# Nanobody contacts on a DUF1798 family protein

A lone arginine stood out among the acidic and hydrophobic side chains of a mostly helical site on the target, a DUF1798 family protein from Bacillaceae. The binder was a nanobody (VHH), and each trial applied script-chosen mutations to the running best. All structures and outcomes were computed, and none was confirmed by experiment.

Target sequence: MDKGGGAMEKELKALTKRLQQYNEQLLLIARRAREQNEEPDFFGDVKPMAEEVQAVAERWKDAASRWVRHARPKYVHERQIEAAADHMAKLCVEAFYPSVPERRIKQYSQAVAYTLALVKERLDDTSEAGKERF

Starting nanobody, numbered sequentially along its chain: QVQLVESGGGLVQPGGSLRLSCVASGFTFSSYAMNWFRQAPGKEREFVAGVRAGSGSTYYADSVKGRFTVSRDDAKNTVYLQMNSLKPEDTGVYYCKRALNPYGPSLWGQGTQVTVSS

Structure prediction before any mutation:
Amino acid sequence: MDKGGGAMEKELKALTKRLQQYNEQLLLIARRAREQNEEPDFFGDVKPMAEEVQAVAERWKDAASRWVRHARPKYVHERQIEAAADHMAKLCVEAFYPSVPERRIKQYSQAVAYTLALVKERLDDTSEAGKERF
Amino acid sequence: QVQLVESGGGLVQPGGSLRLSCVASGFTFSSYAMNWFRQAPGKEREFVAGVRAGSGSTYYADSVKGRFTVSRDDAKNTVYLQMNSLKPEDTGVYYCKRALNPYGPSLWGQGTQVTVSS
Repeated sequence: MDKGGGAMEKELKALTKRLQQYNEQLLLIARRAREQNEEPDFFGDVKPMAEEVQAVAERWKDAASRWVRHARPKYVHERQIEAAADHMAKLCVEAFYPSVPERRIKQYSQAVAYTLALVKERLDDTSEAGKERF
Repeated sequence: QVQLVESGGGLVQPGGSLRLSCVASGFTFSSYAMNWFRQAPGKEREFVAGVRAGSGSTYYADSVKGRFTVSRDDAKNTVYLQMNSLKPEDTGVYYCKRALNPYGPSLWGQGTQVTVSS
């Protein structure tokens, strides 16, 4: 029987939602960067957001990996967690640069979105109220 | 119509202070991080300081930490740069920049001259 610590799963849910929001924002940033076709300023534009995203991605990776090892959720594996965190770490920088193809940004973003949605769904399966999965 | 206008520059002696203002119009100011940059003659434009939307947290280039303070007043659509303990190497044109974000592209002001000289 899978059991998560209530506080730990609540933190993982919050971190997952934060990464989902960043992932959506980075797609929009990539579009805006291409529209203006101007090189970003690393210190003013990129670094402040990248540091926030990378910190959240690291915390998420640690929490999600522990949860996967403990709870053994269906169809969620440690290598997917690591890949999603790695993709977020690259996206939060690459999205700002028009020289990076938008297709690459979209591909990474879609892979991250899939893993985050799966983690969220599996966390909802173990939450209160006895929800049924389909 | 979308516009950033800097003011408050001038000539000041080393060790002095200046306060720069940047007034924004034509967009939702509170949704954008706002940055200050400067450009000395013959050099590339460099980041100085910035303030995030929402949280209002601030970030600084190492060369100005402890001497400069960036702040914002969303009610007045204005970002400020308080510059203390000014040095000759702080001389340059100071630009206000609206940072790129999901809601729109970046935008530069026209700049204000700061000269630190004895």

The nanobody's CDR3 loop lay against that arginine, target Arg32, and reached from target Gln25 to Asp45. Binder Asn35 in CDR1 and the framework residues Phe37 and Phe47 covered target Asp41, Phe43 and Gly44, while CDR2 met target Pro48 and Glu52.

## CDR3 between target Gln25 and Asp45

Trial 1 combined K97Y and P102L and gave a far poorer predicted binder than the starting design. Binder Lys97 had formed a salt bridge with target Asp45, and binder Pro102 had rested against target Gln25, Leu28 and Ile29, its backbone hydrogen-bonded to Arg32. The variant could not be placed reliably, so its contacts were unknown. Losing either the charge or the proline's rigidity could have been responsible.

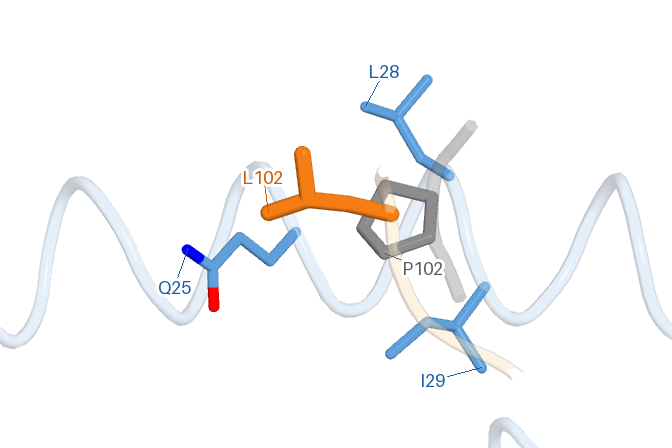
P102L beside target Gln25, Leu28 and Ile29, with the old side chain in gray, the new one in orange and target residues in blue. Here and below, any dashes link polar atoms that lie close in one sampled model; the text follows the consensus of the predictions, so the two can differ.

In trial 2, K97I with A99R was predicted to destabilize the complex severely. The salt bridge from binder Lys97 to target Asp45 was again removed, while binder Ala99, which had only grazed Asp45, became large and positive. No dependable pose emerged. A charge added nearby apparently did not replace the lysine, although the arginine's bulk may have done its own harm.

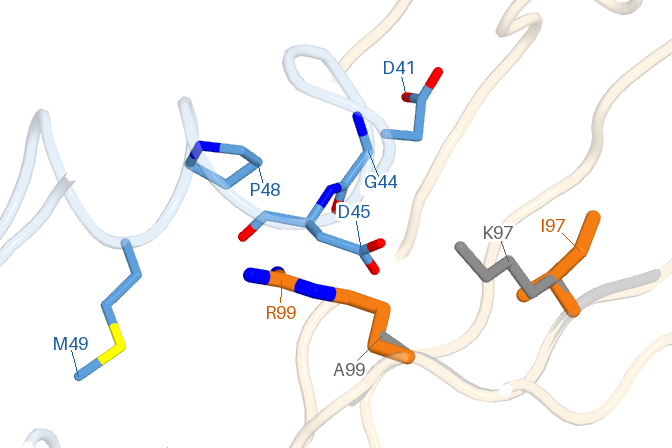
K97I and A99R laid onto the earlier design's pose, near target Asp41, Gly44, Asp45, Pro48 and Met49.

Trial 3 made L100S alone, and the result was a much poorer predicted binder. Binder Leu100 had nestled against target Arg32, Ala33 and Phe96, whereas the serine variant had no well-defined position on the target. A small polar side chain probably could not cover the nonpolar surface offered by the phenyl ring, the alanine and the arginine's stem.

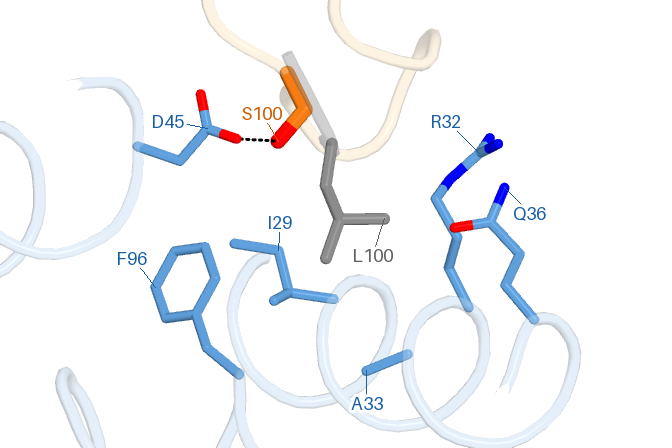
L100S among target Ile29, Arg32, Ala33, Gln36, Asp45 and Phe96.

P102R, in trial 4, was predicted to destabilize the complex strongly. The binder's compact proline ring had sat on target Gln25, Leu28 and Ile29, and no trustworthy contacts could be assigned to its replacement. A flexible, positive side chain plausibly suited neither this largely hydrophobic patch nor the like charge of target Arg32 beside it.

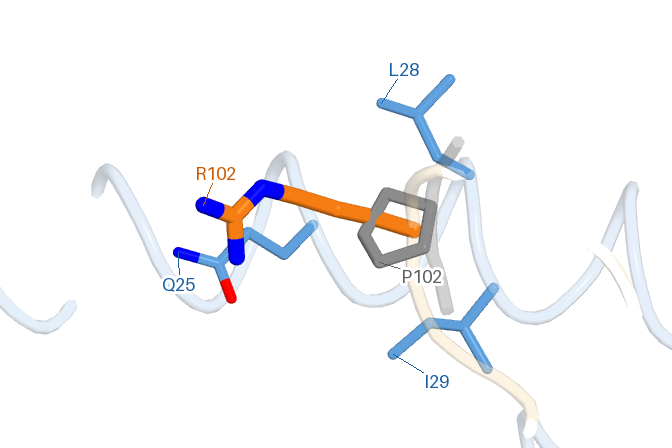
P102R next to target Gln25, Leu28 and Ile29.

## The CDR2 flank and the target's Gln36 to Glu38 stretch

Trial 5 paired Y59I with Y103H, producing a far poorer predicted binder. In CDR2, binder Tyr59 had leaned on target Pro48, while binder Tyr103 in CDR3 had scarcely met target Arg32. The variant's placement was uncertain. Aromatic rings stack well on proline, making Y59I a reasonable suspect, but neither mutation was tested separately.

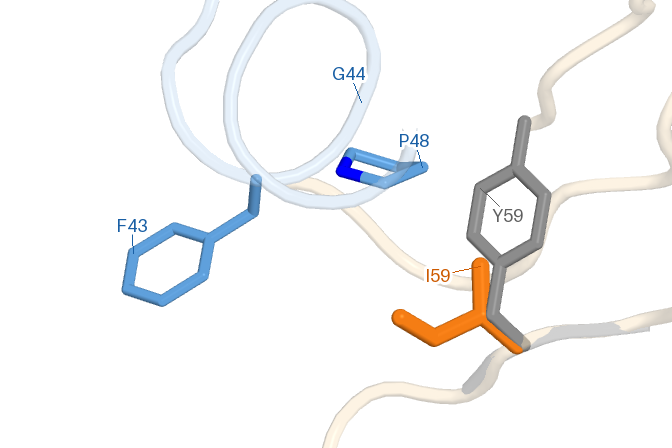
Y59I superimposed on the earlier design's pose, with target Phe43, Gly44 and Pro48.

The single mutation of trial 6, S106L, was predicted to destabilize the complex greatly. Binder Ser106, late in CDR3, had hydrogen-bonded to target Gln36 and Glu38, and the leucine variant found no convincing fit. Leucine's side chain cannot form hydrogen bonds, so it probably put nonpolar bulk where the target offered polar partners.

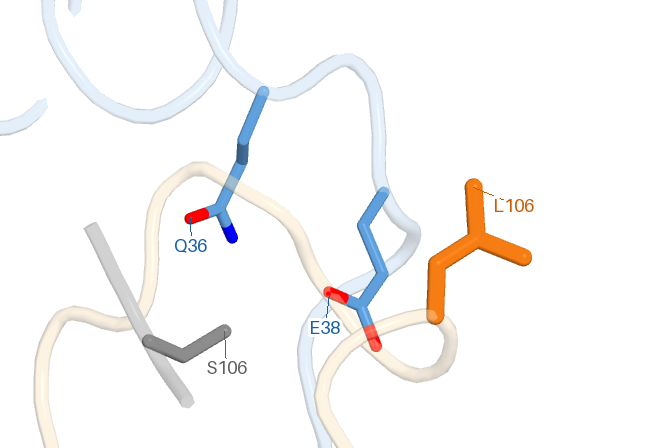
S106L overlaid on the earlier design's pose, beside target Gln36 and Glu38.

With R52F and L100I, trial 7 yielded a much poorer predicted binder. Binder Arg52 in CDR2 had lain against target Pro48 and Glu52, hydrogen-bonding to the proline's backbone and forming a salt bridge with the glutamate. Binder Leu100 had contacted target Arg32, Ala33 and Phe96. The new contacts were unresolved. Phenylalanine could supply none of arginine's polar interactions, so it seemed a likelier cause than the conservative isoleucine.

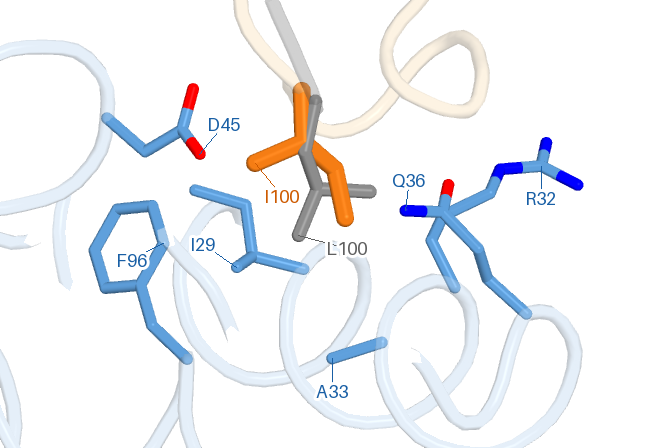
L100I surrounded by target Ile29, Arg32, Ala33, Gln36, Asp45 and Phe96.

Trial 8 joined R52F to N101D, and the pair was predicted to destabilize the complex sharply. Binder Arg52 again gave up its polar hold on target Pro48 and Glu52, whereas binder Asn101 had only brushed target Ile29 and Arg32. No reliable pose remained. The shared R52F pointed toward a need for the arginine without proving it, since extra negative charge could also have been unwelcome at this acidic site.

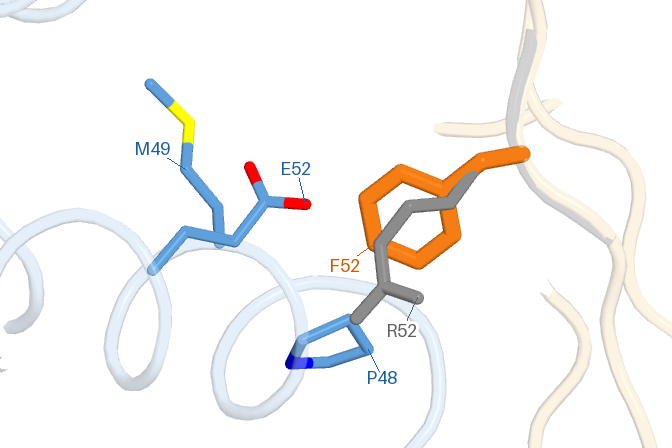
R52F laid onto the earlier design's pose, facing target Pro48, Met49 and Glu52.

## The center near target Gly44 and the loop over Arg32

K97H and P105H made the design of trial 9 a far poorer predicted binder. Binder Lys97 had paired with target Asp45, and binder Pro105 had rested on target Gln36; neither histidine could be located with confidence. Histidine is shorter than lysine and mostly neutral, so it would probably not have kept the salt bridge. As in the earlier Lys97 trials, an accompanying mutation clouded the cause.

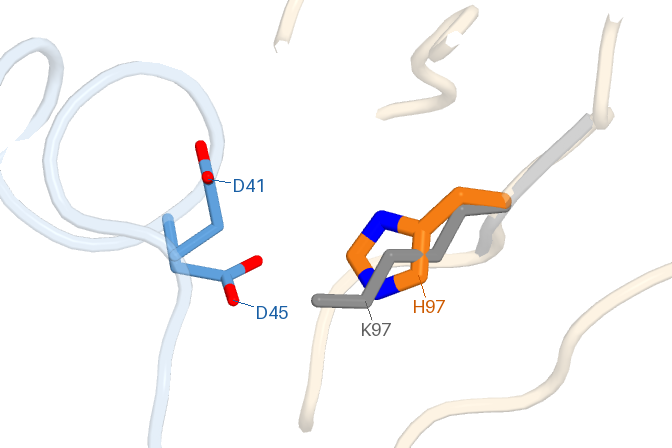
K97H placed on the earlier design's pose, near target Asp41 and Asp45.

Trial 10 introduced G104K, which was predicted to destabilize the complex heavily. Binder Gly104 had made only glancing contact with target Arg32, and the variant had no credible pose, so the contacts did not explain the loss. Lysine may have repelled the arginine, or the loop may have needed a backbone shape that glycine adopts more easily.

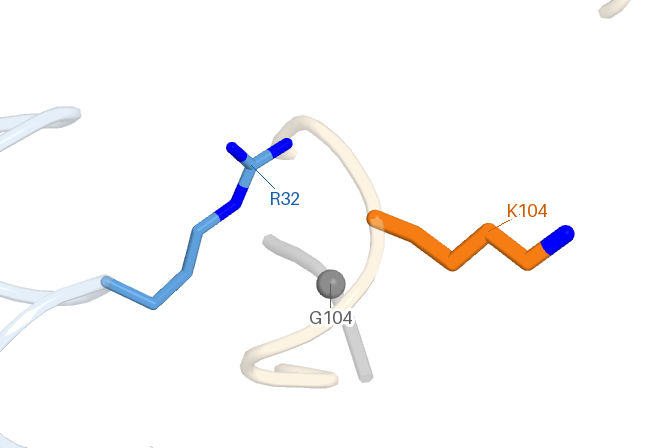
G104K alongside target Arg32.

In trial 11, N35R plus S106I gave a much poorer predicted binder. Binder Asn35 had sat against target Gly44 and hydrogen-bonded to its backbone, while binder Ser106 had bonded to target Gln36 and Glu38. The new arrangement was undetermined. Arginine may have been too long for so close an approach, and isoleucine, like leucine before it, lacked a polar group.

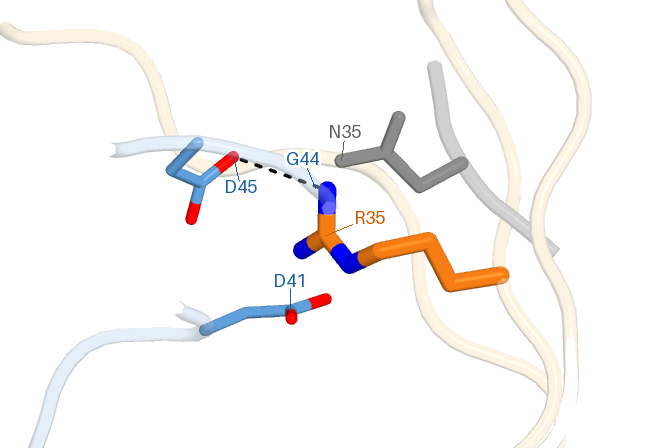
N35R near target Asp41, Gly44 and Asp45.

Trial 12 combined L100I and P105G and gave a better predicted binder. Binder Ile100 kept the leucine's packing against target Arg32, Ala33 and Phe96. Binder Pro105 had rested on target Gln36, whereas Gly105 only skimmed Gln36 and Arg32, so added contact did not account for the gain. Glycine may have let the loop relax, or isoleucine may have fitted more snugly. Both mutations were carried forward in the new running best.

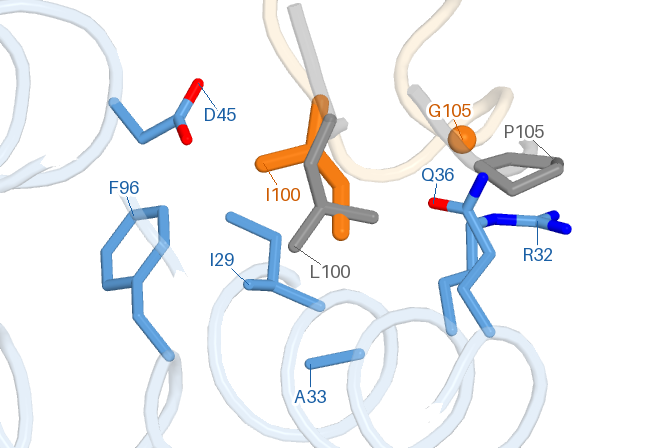
L100I and P105G with target Ile29, Arg32, Ala33, Gln36, Asp45 and Phe96.

## The CDR3 tip and its supporting positions

N101F with P102Y, in trial 13, was predicted to destabilize the complex severely relative to that running best. Binder Asn101 had lightly touched target Ile29 and Arg32, and binder Pro102 had covered target Gln25, Leu28 and Ile29 while its backbone bonded to Arg32. No clear pose was obtained. Either new ring, or the crowding of adjacent rings, might have distorted the tip of the loop.

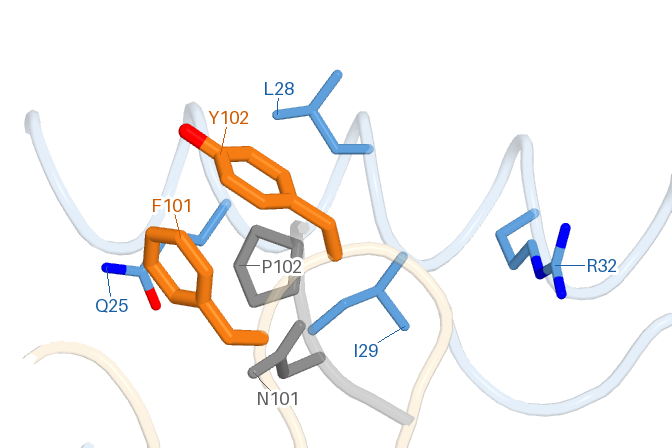
N101F and P102Y beside target Gln25, Leu28, Ile29 and Arg32.

Trial 14 applied A99G and G105P, and the variant was a far poorer predicted binder. Binder Ala99 had barely reached target Asp45, and binder Gly105 had just skimmed target Arg32 and Gln36. With the variant's placement unsettled, such faint contacts explained little. Loop shape was a likelier cause, since the backbone was loosened at one position and stiffened at the other.

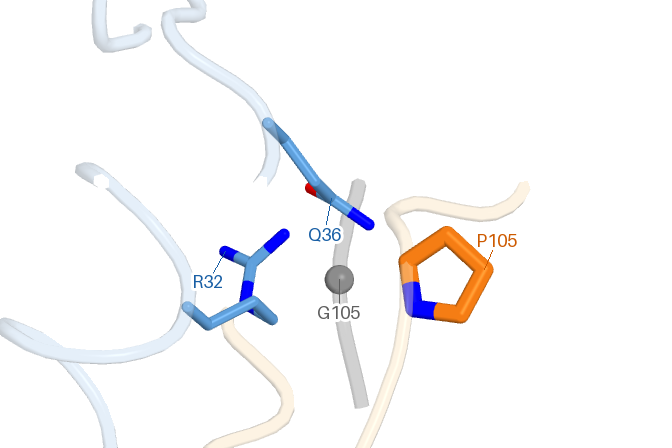
G105P next to target Arg32 and Gln36.

Together, N35Y and N101L in trial 15 were predicted to destabilize the complex strongly. Binder Asn35 had hydrogen-bonded to the backbone of target Gly44, while binder Asn101 had been marginal against target Ile29 and Arg32. The replacements had no dependable contacts. Tyrosine may have overfilled the space at Gly44, as suspected for arginine, though losing Asn101 could also have disturbed CDR3.

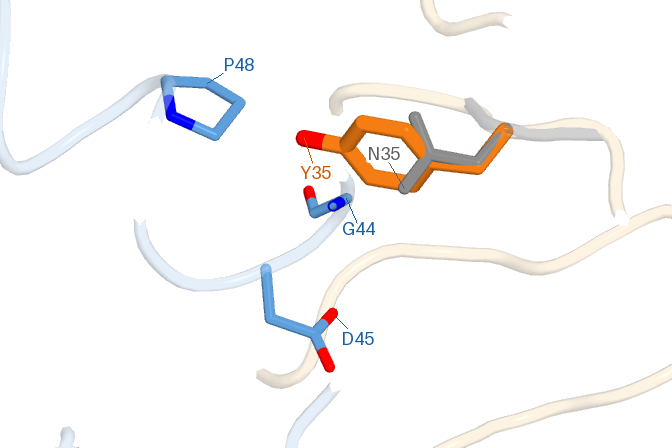
N35Y superimposed on the earlier design's pose, with target Gly44, Asp45 and Pro48.

Trial 16 made P102Y alone, and it was predicted to stabilize the complex. Binder Tyr102 retained the proline's packing with target Gln25 and Leu28 and its backbone hydrogen bond to Arg32, but lost Ile29. Binder Ile100 left target Arg32 and Ala33, met Glu38 and Pro40, and hydrogen-bonded through its backbone to Asp45. Binder Ser106 lost a backbone hydrogen bond to target Gln36.

The benefit may therefore have come from reseating the loop as well as from the ring itself. The result also implicated N101F, alone or in combination with the tyrosine, in the outcome of trial 13. P102Y joined the running best.

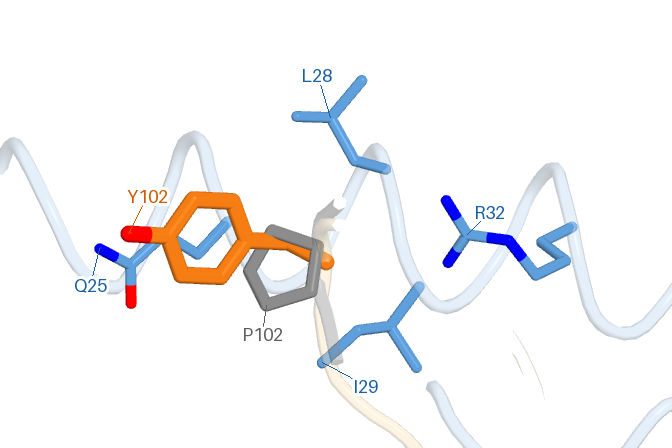
P102Y against target Gln25, Leu28, Ile29 and Arg32.

In trial 17, Y102W and S106Q produced a better predicted binder. Binder Trp102 extended the tyrosine's footprint on target Gln25 and Leu28 to include Ile29 and Met49. Binder Gln106 kept the serine's backbone hydrogen bond to target Glu38, but its side chain now packed against Glu38 and bonded instead to the backbone of Glu39. Target Arg32 lost its hydrogen bonds to the binder's backbone at positions 102 and 103 and bonded to that of Gly104.

The broader indole plausibly buried more hydrophobic surface, and glutamine offered a longer polar reach, but their contributions could not be separated. Both were kept in the running best.

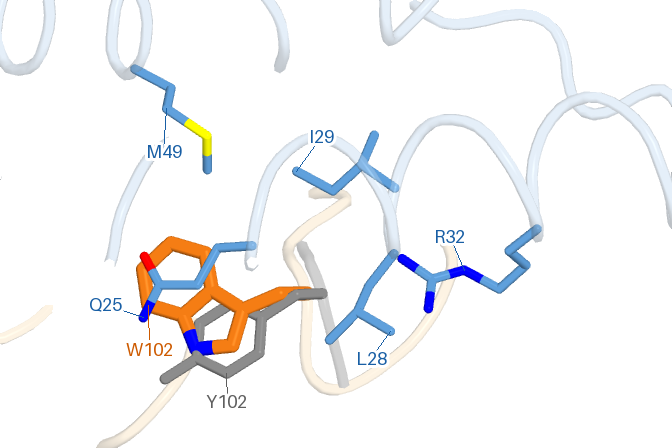
Y102W among target Gln25, Leu28, Ile29, Arg32 and Met49.

Trial 18 brought in W102P and G105P, which were predicted to destabilize the complex greatly. Binder Trp102 had spread across target Gln25, Leu28, Ile29 and Met49, while binder Gly105 had hardly touched target Arg32 and Glu38. The variant could not be positioned reliably, even though both prolines had been present at the start. Lost aromatic packing may have mattered, and a stiffer loop may have been a poor match for binder Ile100 and Gln106.

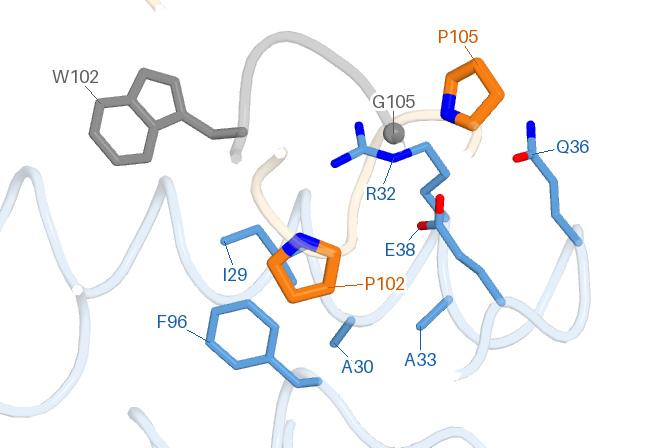
W102P and G105P laid onto the earlier design's pose, near target Ile29, Arg32, Ala33, Gln36, Glu38 and Phe96.

## The whole interface

The overall best design came from trial 17 and was a far better predicted binder than the starting nanobody. It differed by L100I, P102W, P105G and S106Q, all in CDR3.

Final sequence: QVQLVESGGGLVQPGGSLRLSCVASGFTFSSYAMNWFRQAPGKEREFVAGVRAGSGSTYYADSVKGRFTVSRDDAKNTVYLQMNSLKPEDTGVYYCKRAINWYGGQLWGQGTQVTVSS

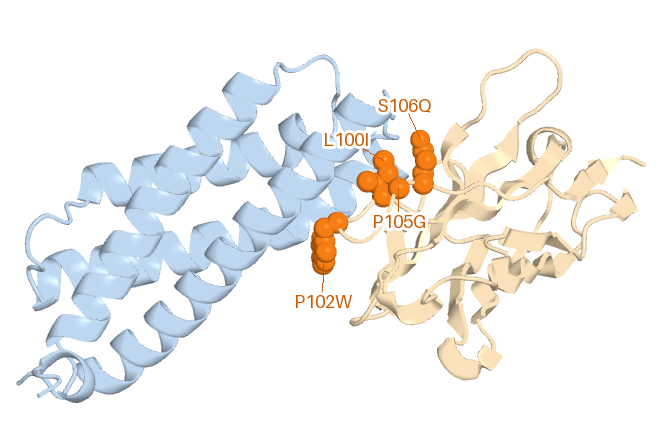
The final complex, with the target in pale blue, the binder in pale orange and the side chains that differ from the start as orange spheres.

The predictions favored keeping positive side chains opposite the target's acids: binder Lys97 at target Asp45, and binder Arg52 at target Glu51 and Glu52. Nearby, the compact binder Asn35 bonded to the backbone of target Gly44, and binder Tyr59 lay on target Pro48. These binder positions were only ever mutated alongside others, so their individual importance remained an inference. Framework Phe37 and Phe47 covered target Asp41, Phe43 and Gly44 and were never varied.

Within CDR3, the predictions favored a branched hydrophobic residue at position 100 against target Phe96, and a large aromatic at 102 over target Leu28, Ile29 and Met49. At binder position 106 they preferred a polar side chain able to hydrogen-bond around target Glu38 and Glu39. The target's distinctive Arg32 was held by the binder's backbone at Asn101 and Gly104, in a loop that probably benefited from glycine at both 104 and 105.

The clearest things to avoid, each predicted to destabilize the complex on its own, were serine at binder position 100, arginine at 102, lysine at 104 and leucine at 106. Paired mutations also argued, less directly, against removing the binder's salt bridges, enlarging its Asn35, replacing its Asn101 or returning proline to position 105.